# Tuning a minibinder against a pyridoxamine 5'-phosphate oxidase family protein

The starting design is a 63-residue minibinder with three strands and a helix. It sits against a pyridoxamine 5'-phosphate oxidase family protein from Alphaproteobacteria.

Target: MDEQLLDQIKRILATGKDMTIATIRDDGFPQATTVSYVSDGMNIYFGCDLNAQKARNISRNNKVSLTIDLDYTDWNEIEGVSMAALAERITDPDEMQHMGQLMLEKFPQVASLIPDDPDTLTIIKVTPKVVSVLDYSKGFGHTDLVEL

Starting binder: MILPLLIIFVNDDKYFLRFSEVKLEDGKIVSKKFIKSERNLTREEAKEKYKKIKEEAEKKYNQ

Predicted starting complex, target first:
């Protein structure tokens, strides 16, 4: 097991703020949306409206894909991940508390955005299965593949 | 900096609500304080309790 690659993935997840996640519609077309996320090690979390198309897509087909691309100035700094993953709605209050704490740590401004109607929010957990790590500091176009 | 954390969600028409405080220093949580937890609430009960806690939090953390 390449522990340096795993640590690199965790750092990329911790550094990025938005991800683009692709979910599968009932007609078979992918739907790509950009969401803010938080991470805990290899686990990824984001919130969305319970009735959002992506939430319905995930309940029907939990196979998802996502990318996180870090900002760069020079091409030799390009770094990011692309992955295949599984998504599921979480319902455990302790896991919700943990995710909320991670959210406040990463985006403290959310503390002042307490919603008036809490009824519709759902939290999705994303667990990576296959991760392609893009790292141009190792050469132009360099990628490493990690299976989990 | 001390920030409120208010968690509410629904599972099978049962509502859960939890209120806590977190203390941030240099962008990291350094302490946590549990304040209230309610479970197995009806929708109407959860909305009433949520509104009350939200008002309390706004008074405490905005003044």
């Amino acid at each position: 097991m390449d522990e340096q690659l795993l640590d690199q993935i965790k750092r990329i997840l911790a550094t990025g703020k938005d991800m683009t996640i692709a979910t599968i519609r009932d007609d078979g077309f992918p739907q790509a949306t950009t969401v803010s996320y938080v991470s805990d090690g290899m686990n990824i979390y984001f919130g969305c409206d319970l009735n959002a198309q992506k939430a319905r897509n995930i309940s029907r087909n939990n196979k998802v894909s996502l990318t996180i691309d870090l900002d760069y100035t020079d091409w030799n700094e390009i770094e990011g991940v692309s992955m295949a993953a599984l998504a599921e709605r979480i319902t455990d209050p302790d896991e919700m508390q943990h995710m909320g704490q991670l959210m406040l740590e990463k985006f403290p401004q959310v503390a002042s955005l307490i919603p008036d109607d809490p009824d519709t929010l759902t939290i999705i957990k994303v667990t990576p299965k296959v991760v392609s790590v893009l790292d141009y500091s190792k050469g132009f176009g360099h990628t490493d593949l990690v299976e989990l | 900096m001390i920030l409120p954390l208010l968690i509410i969600f629904v599972n099978d028409d049962k509502y859960f609500l939890r209120f806590s405080e977190v203390k941030l220093e240099d962008g990291k949580i350094v302490s946590k304080k549990f304040i209230k937890s309610e479970r197995n609430l009806t929708r109407e009960e959860a909305k009433e309790k949520y509104k009350k806690i939200k008002e309390e939090a706004e008074k405490k953390y905005n003044q």

The binder's strands lie along the target's helical surface from Pro93 to Ala111, while its helix meets the target's stretch from Ile114 to Asp119. All structures and binding effects here come from computer models, with nothing measured. Each candidate alters the working design, the best binder so far.

## Lysine 32 to valine

Problem: Lys32, on the binder's third strand, hydrogen-bonds to and rests against target Gln101. Would valine here bind less well than the starting design?

Solution: No, it is predicted to bind better, and the change stays. Val32 only grazes target Gln97 and Gln101, but binder Leu3 and Val22 now reach target Leu104. A compact, strand-friendly residue may let the sheet settle closer.

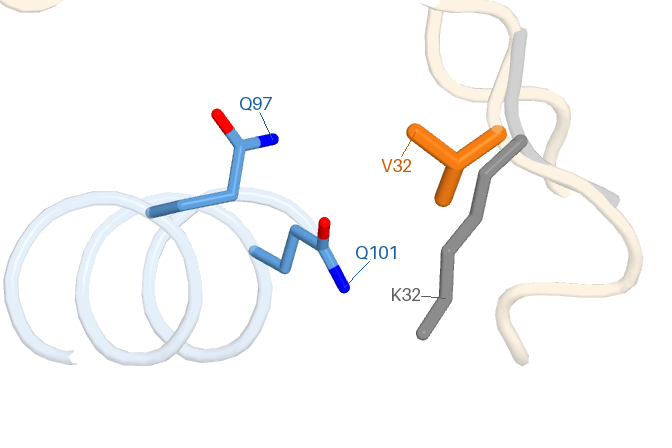
Lysine 32 to valine near Gln97 and Gln101, with the old side chain gray, the new one orange and target residues blue. Throughout, dashed lines are the polar contacts of just the one model drawn; only those that persist from model to model count as bonds in the text.

## Isoleucine 8 to phenylalanine, phenylalanine 9 to tyrosine

Problem: On the first strand, Ile8 touches target Pro118, and Phe9 touches target Thr91 and Pro93. What happens to binding with both changes?

Solution: Predicted binding improves, and both carry forward. Phe8 covers target Pro118 and Asp119, while Tyr9 meets Pro93 and Met96. Aromatic rings often sit well against proline, though either change could be responsible.

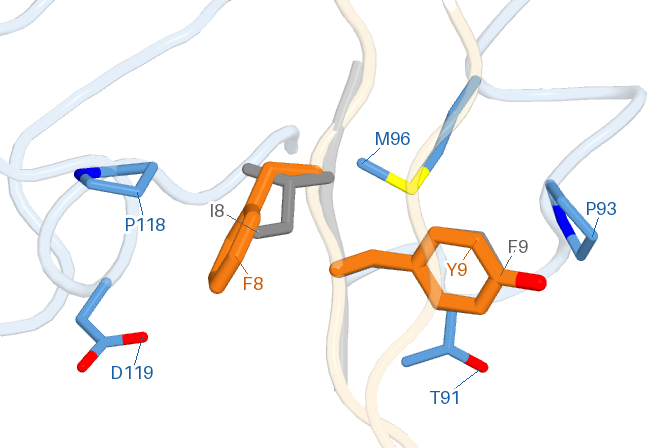
Isoleucine 8 to phenylalanine and phenylalanine 9 to tyrosine, with target Thr91, Pro93, Met96, Pro118 and Asp119.

## Leucine 3 to arginine, lysine 47 to alanine

Problem: Leu3, on the first strand, nestles against target Leu104, Pro108 and Ala111. Lys47, on the helix, forms salt bridges with target Asp117 and Asp119. Would these changes tighten or loosen the grip?

Solution: Loosen it sharply, the model predicts. Arg3 retains only Ala111, and Ala47 makes no lasting contact. Both the lost nonpolar packing and the lost charge pairing could contribute.

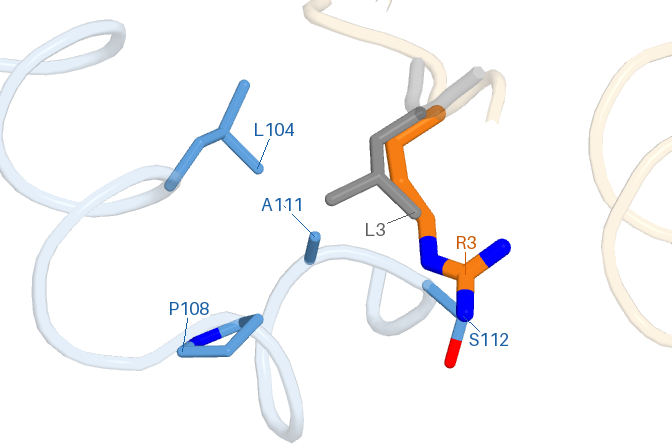
Leucine 3 to arginine beside target Leu104, Pro108, Ala111 and Ser112.

## Serine 20 to isoleucine

Problem: Ser20, on the second strand, hydrogen-bonds to target Gln97. Would isoleucine bind less well than the working design?

Solution: Yes, far less well by prediction, with no reliable placement on the target. Isoleucine lacks the hydroxyl for that bond, and its branched bulk may crowd the spot.

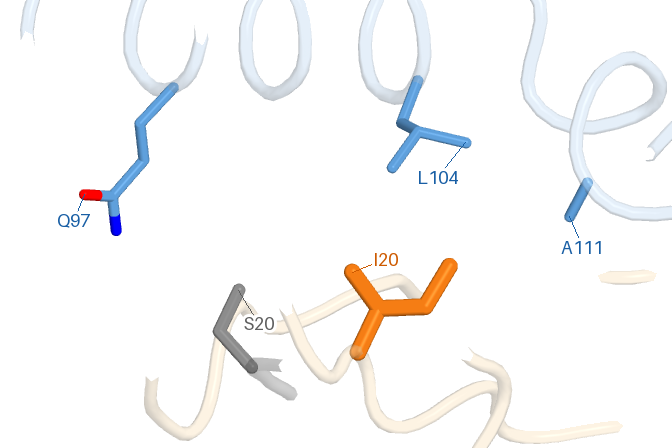
Serine 20 to isoleucine, with target Gln97, Leu104 and Ala111.

## Leucine 3 to methionine, phenylalanine 8 to valine

Problem: Leu3 touches target Leu104, Pro108 and Ala111, and Phe8 lies against target Pro118 and Asp119. How does binding respond to this pair?

Solution: Modelled binding deteriorates badly. Met3 keeps leucine's partners, but neighboring Pro4 loses target Ala111, and Val8 reaches only Pro118. Binder Tyr15 gains a hydrogen bond to target Asp119, apparently too little to offset the poorer fit.

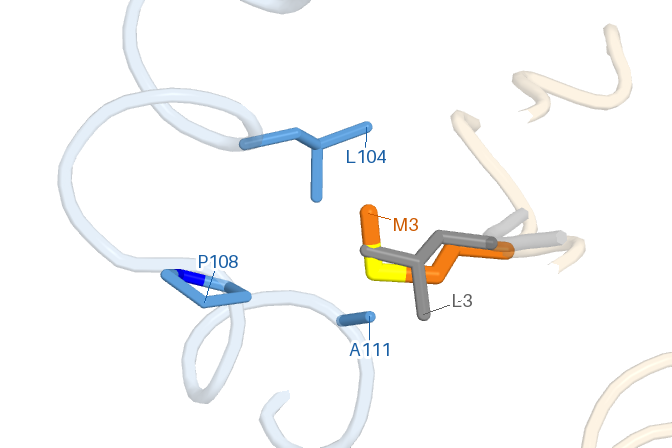
Leucine 3 to methionine against target Leu104, Pro108 and Ala111.

## Valine 10 to serine, arginine 18 to phenylalanine

Problem: Val10, on the first strand, has no persistent target contact. Arg18, on the second, forms a salt bridge with target Asp94. Would these changes strengthen or weaken the hold?

Solution: The predicted hold is far weaker. The binder shifts, with Ser10 hydrogen-bonding to target Arg89 and Thr91, and Phe18 lying on target Gly100 and Gln101. Losing the salt bridge may free it to move, although the serine could also matter.

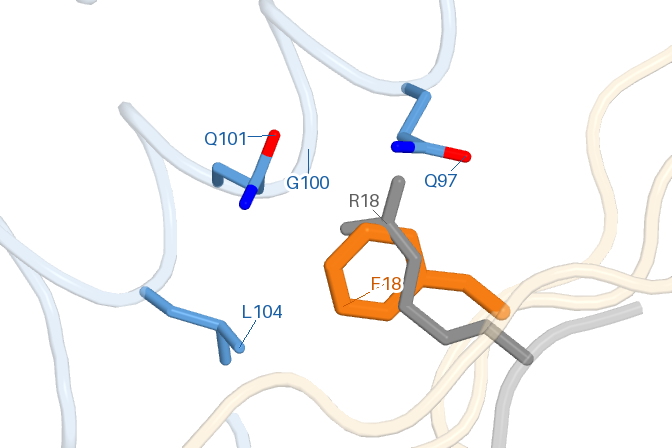
Arginine 18 to phenylalanine near target Gln97, Gly100, Gln101 and Leu104, with the old binder laid onto the new pose.

## Lysine 54 to arginine

Problem: Lys54, on the helix, lies along target Ile114, Pro115 and Asp116, forming a salt bridge with the aspartate. Would arginine be a poorer binder?

Solution: Yes, much poorer in the prediction. Arg54 keeps those interactions and adds a hydrogen bond to the backbone of target Ile114, so the contacts leave the drop unexplained.

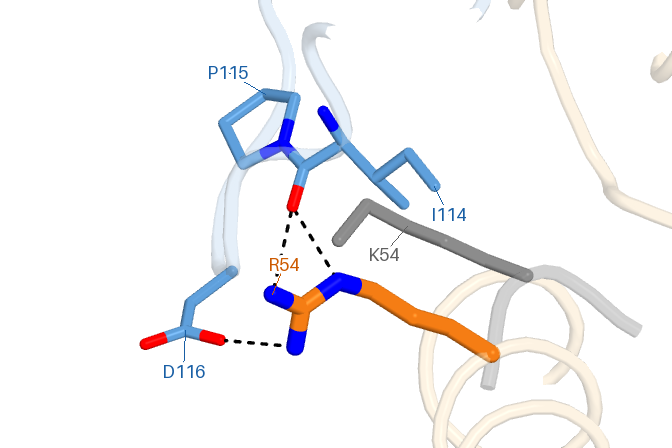
Lysine 54 to arginine alongside target Ile114, Pro115 and Asp116.

## Leucine 5 to isoleucine

Problem: Leu5, on the first strand, fits against target Gly100, Gln101 and Leu104. What happens to binding with its isomer?

Solution: Computed binding falls steeply. The binder sits differently, with Ile5 against target Leu104 and Ala111. Isoleucine branches closer to the backbone, which may spoil the fit over the shallow surface at Gly100.

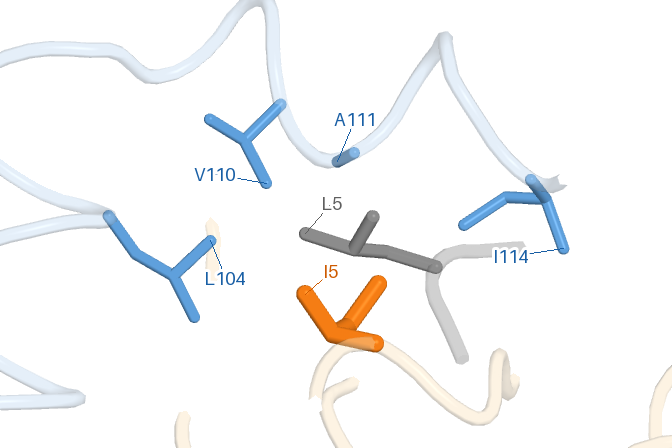
Leucine 5 to isoleucine near target Leu104, Val110, Ala111 and Ile114, with the old binder laid onto the new pose.

## Arginine 18 to glutamine

Problem: Arg18 pairs with target Asp94. Would neutral, polar glutamine tighten or loosen the grip?

Solution: It is expected to loosen it greatly. The binder moves, and Gln18 hydrogen-bonds to the backbone of target Gly100. With nothing else changed, this suggests that arginine's charge and reach help fix the binder's position.

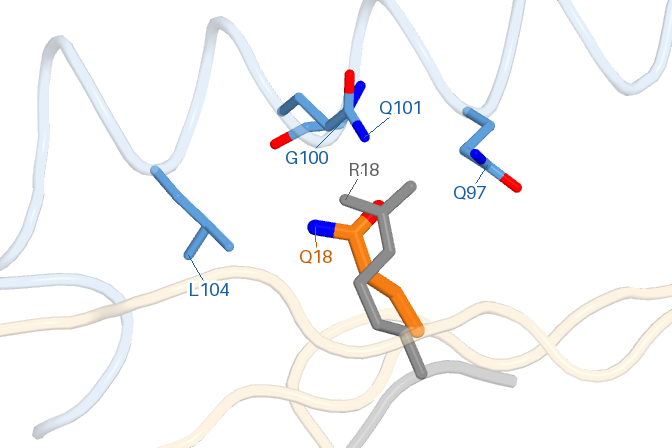
Arginine 18 to glutamine near target Gln97, Gly100, Gln101 and Leu104, with the old binder laid onto the new pose.

## Tyrosine 9 to phenylalanine, leucine 24 to isoleucine

Problem: Tyr9 rests on target Pro93 and Met96, and Leu24, on the second strand, on target Glu105. Would this candidate bind less well than the working design?

Solution: Yes, it is predicted to bind less well. Phe9 keeps the same partners, while Ile24 trades Glu105 for target Leu104. The missing hydroxyl or the altered branching could be the cause.

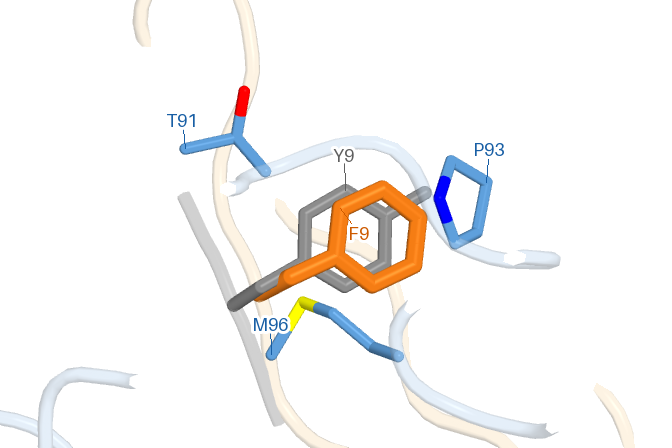
Tyrosine 9 to phenylalanine, with target Thr91, Pro93 and Met96.

## Leucine 17 to isoleucine

Problem: Leu17, on the second strand, makes no regular contact with the target. What does isoleucine here do to binding?

Solution: Modelled binding improves, and this becomes the working design. Ile17 also stays clear of the target, while binder Lys47 gains packing against target Asp119. Isoleucine favors strands, so it may help indirectly by steadying the fold.

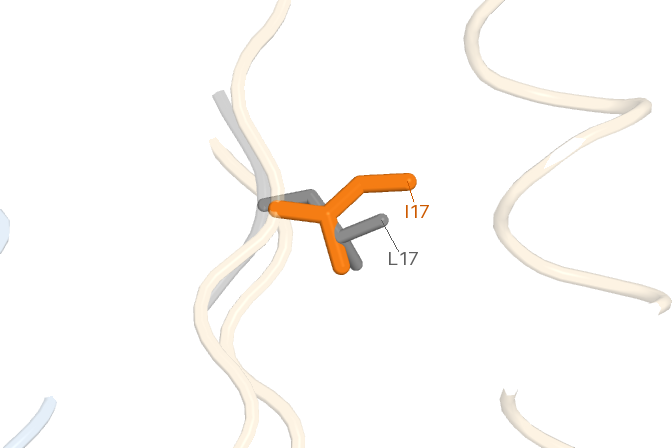
Leucine 17 to isoleucine, with no target residue close enough to draw.

## Arginine 18 to tyrosine, tyrosine 50 to histidine

Problem: Arg18 bridges to target Asp94. Tyr50, on the helix, hydrogen-bonds to the backbone of target Pro115 and leans on Pro118. Would these changes firm up or relax the grip?

Solution: The computed grip weakens drastically, and no convincing pose emerges. Removing Arg18's charge may be enough, so histidine's share is unknown.

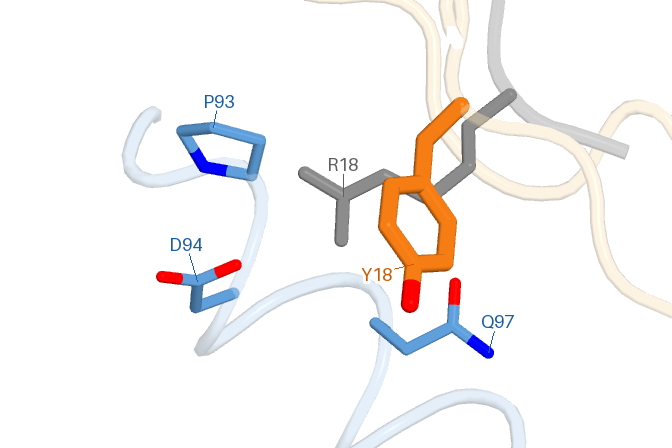
Arginine 18 to tyrosine near target Pro93, Asp94 and Gln97, with the variant laid onto the earlier design's pose.

## Tyrosine 9 to phenylalanine, tyrosine 50 to arginine

Problem: Tyr9 touches target Pro93 and Met96, while Tyr50 engages target Pro115 and Pro118. Would this pair bind less well than the working design?

Solution: Yes, predicted binding is far worse. Both new residues keep those partners, but binder Lys54 loses packing on target Pro115 and Asp116. Arg50 may disturb its neighbor, though Phe9 could share the blame.

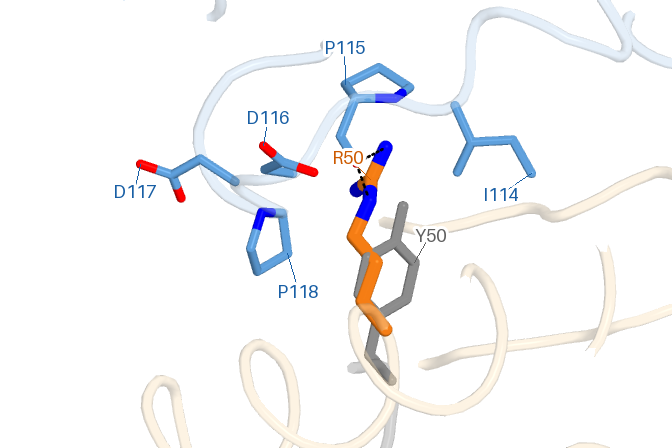
Tyrosine 50 to arginine beside the target stretch from Ile114 to Pro118.

## Leucine 3 to valine, lysine 54 to alanine

Problem: Leu3 covers target Leu104, Pro108 and Ala111, and Lys54 spans target Ile114 to Asp116. What happens to binding when both are shortened?

Solution: Predicted binding deteriorates severely, and the binder's placement becomes uncertain. Valine may fall short of the nonpolar patch, and alanine cannot pair with Asp116, but their effects cannot be separated.

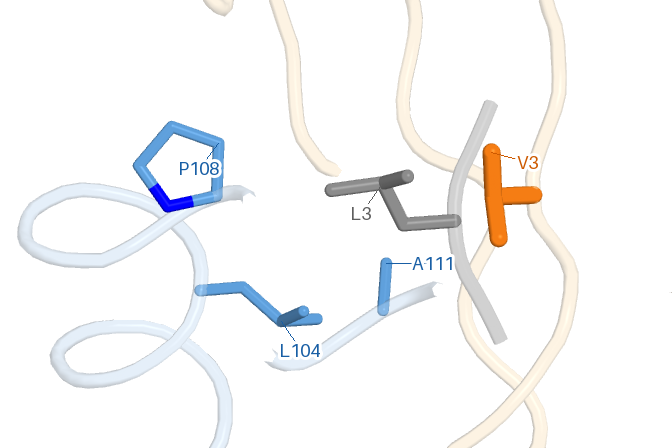
Leucine 3 to valine, with target Leu104, Pro108 and Ala111.

## Phenylalanine 8 to leucine, arginine 43 to glutamine

Problem: Phe8 sits on target Pro118, and Arg43, on the helix, forms a salt bridge with target Asp119. Would these changes tighten or loosen the grip?

Solution: Loosen it, according to the model. Leu8 still meets Pro118 and Gln43 hydrogen-bonds to Asp119, but binder Lys47 loses its salt bridges too. Weaker charge pairing is a plausible cause, as is the missing ring.

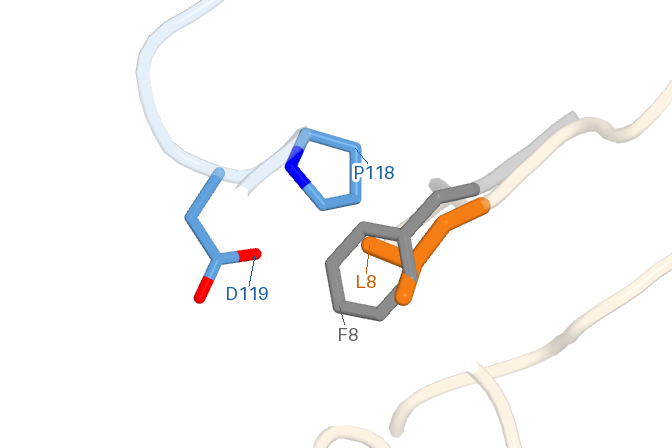
Phenylalanine 8 to leucine next to target Pro118 and Asp119.

## Isoleucine 7 to tyrosine, arginine 18 to valine

Problem: Ile7, on the first strand, contacts target Met96 and Gln97, and Arg18 pairs with target Asp94. Would this candidate bind less well than the working design?

Solution: Yes, the predicted loss is large. Tyr7 adds a hydrogen bond to Gln97, but Val18 merely brushes that residue, and binder Lys47 loses its bridge to target Asp119. The missing Arg18 salt bridge is again a likely contributor.

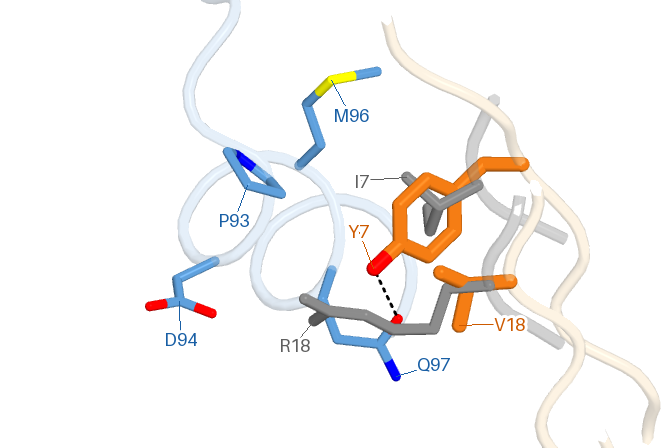
Isoleucine 7 to tyrosine and arginine 18 to valine, with target Pro93, Asp94, Met96 and Gln97.

## The resulting design

The best design carries isoleucine 8 to phenylalanine, phenylalanine 9 to tyrosine, leucine 17 to isoleucine and lysine 32 to valine. It is predicted to bind far better than the start, with a confidently modelled interface.

Final binder: MILPLLIFYVNDDKYFIRFSEVKLEDGKIVSVKFIKSERNLTREEAKEKYKKIKEEAEKKYNQ

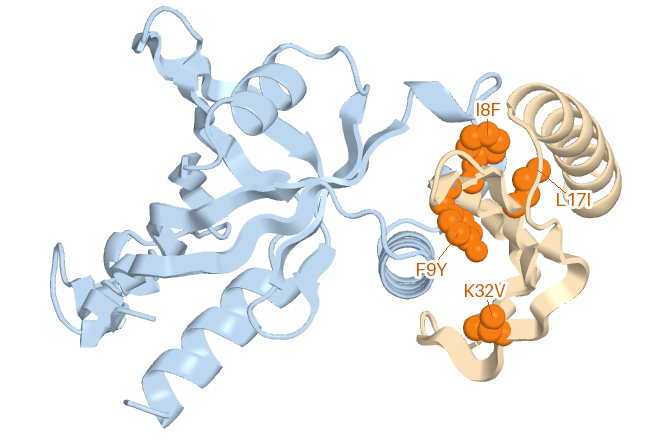
The whole final complex, with the target pale blue, the binder pale orange and side chains that differ from the start as orange spheres.

## What this target wants

The predictions favor nonpolar packing along the first strand: leucines at binder positions 3 and 5 around target Leu104, and rings at 8 and 9 against target Pro118 and Pro93. Only Leu5 among these is tested alone. Strand-friendly residues suit binder positions 17 and 32, despite little direct contact.

They also favor positive charge opposite the target's aspartates, with Arg18 at Asp94, Arg43 and Lys47 around Asp117 and Asp119, and Lys54 at Asp116. Small, polar Ser20 suits target Gln97, and Tyr50 appears to suit target Pro115 and Pro118.

Avoid neutralizing binder position 18 or putting nonpolar bulk at 20, and be wary of conservative swaps within the interface. Isoleucine at 5 and arginine at 54 each sharply lower predicted binding, even though the arginine adds a hydrogen bond.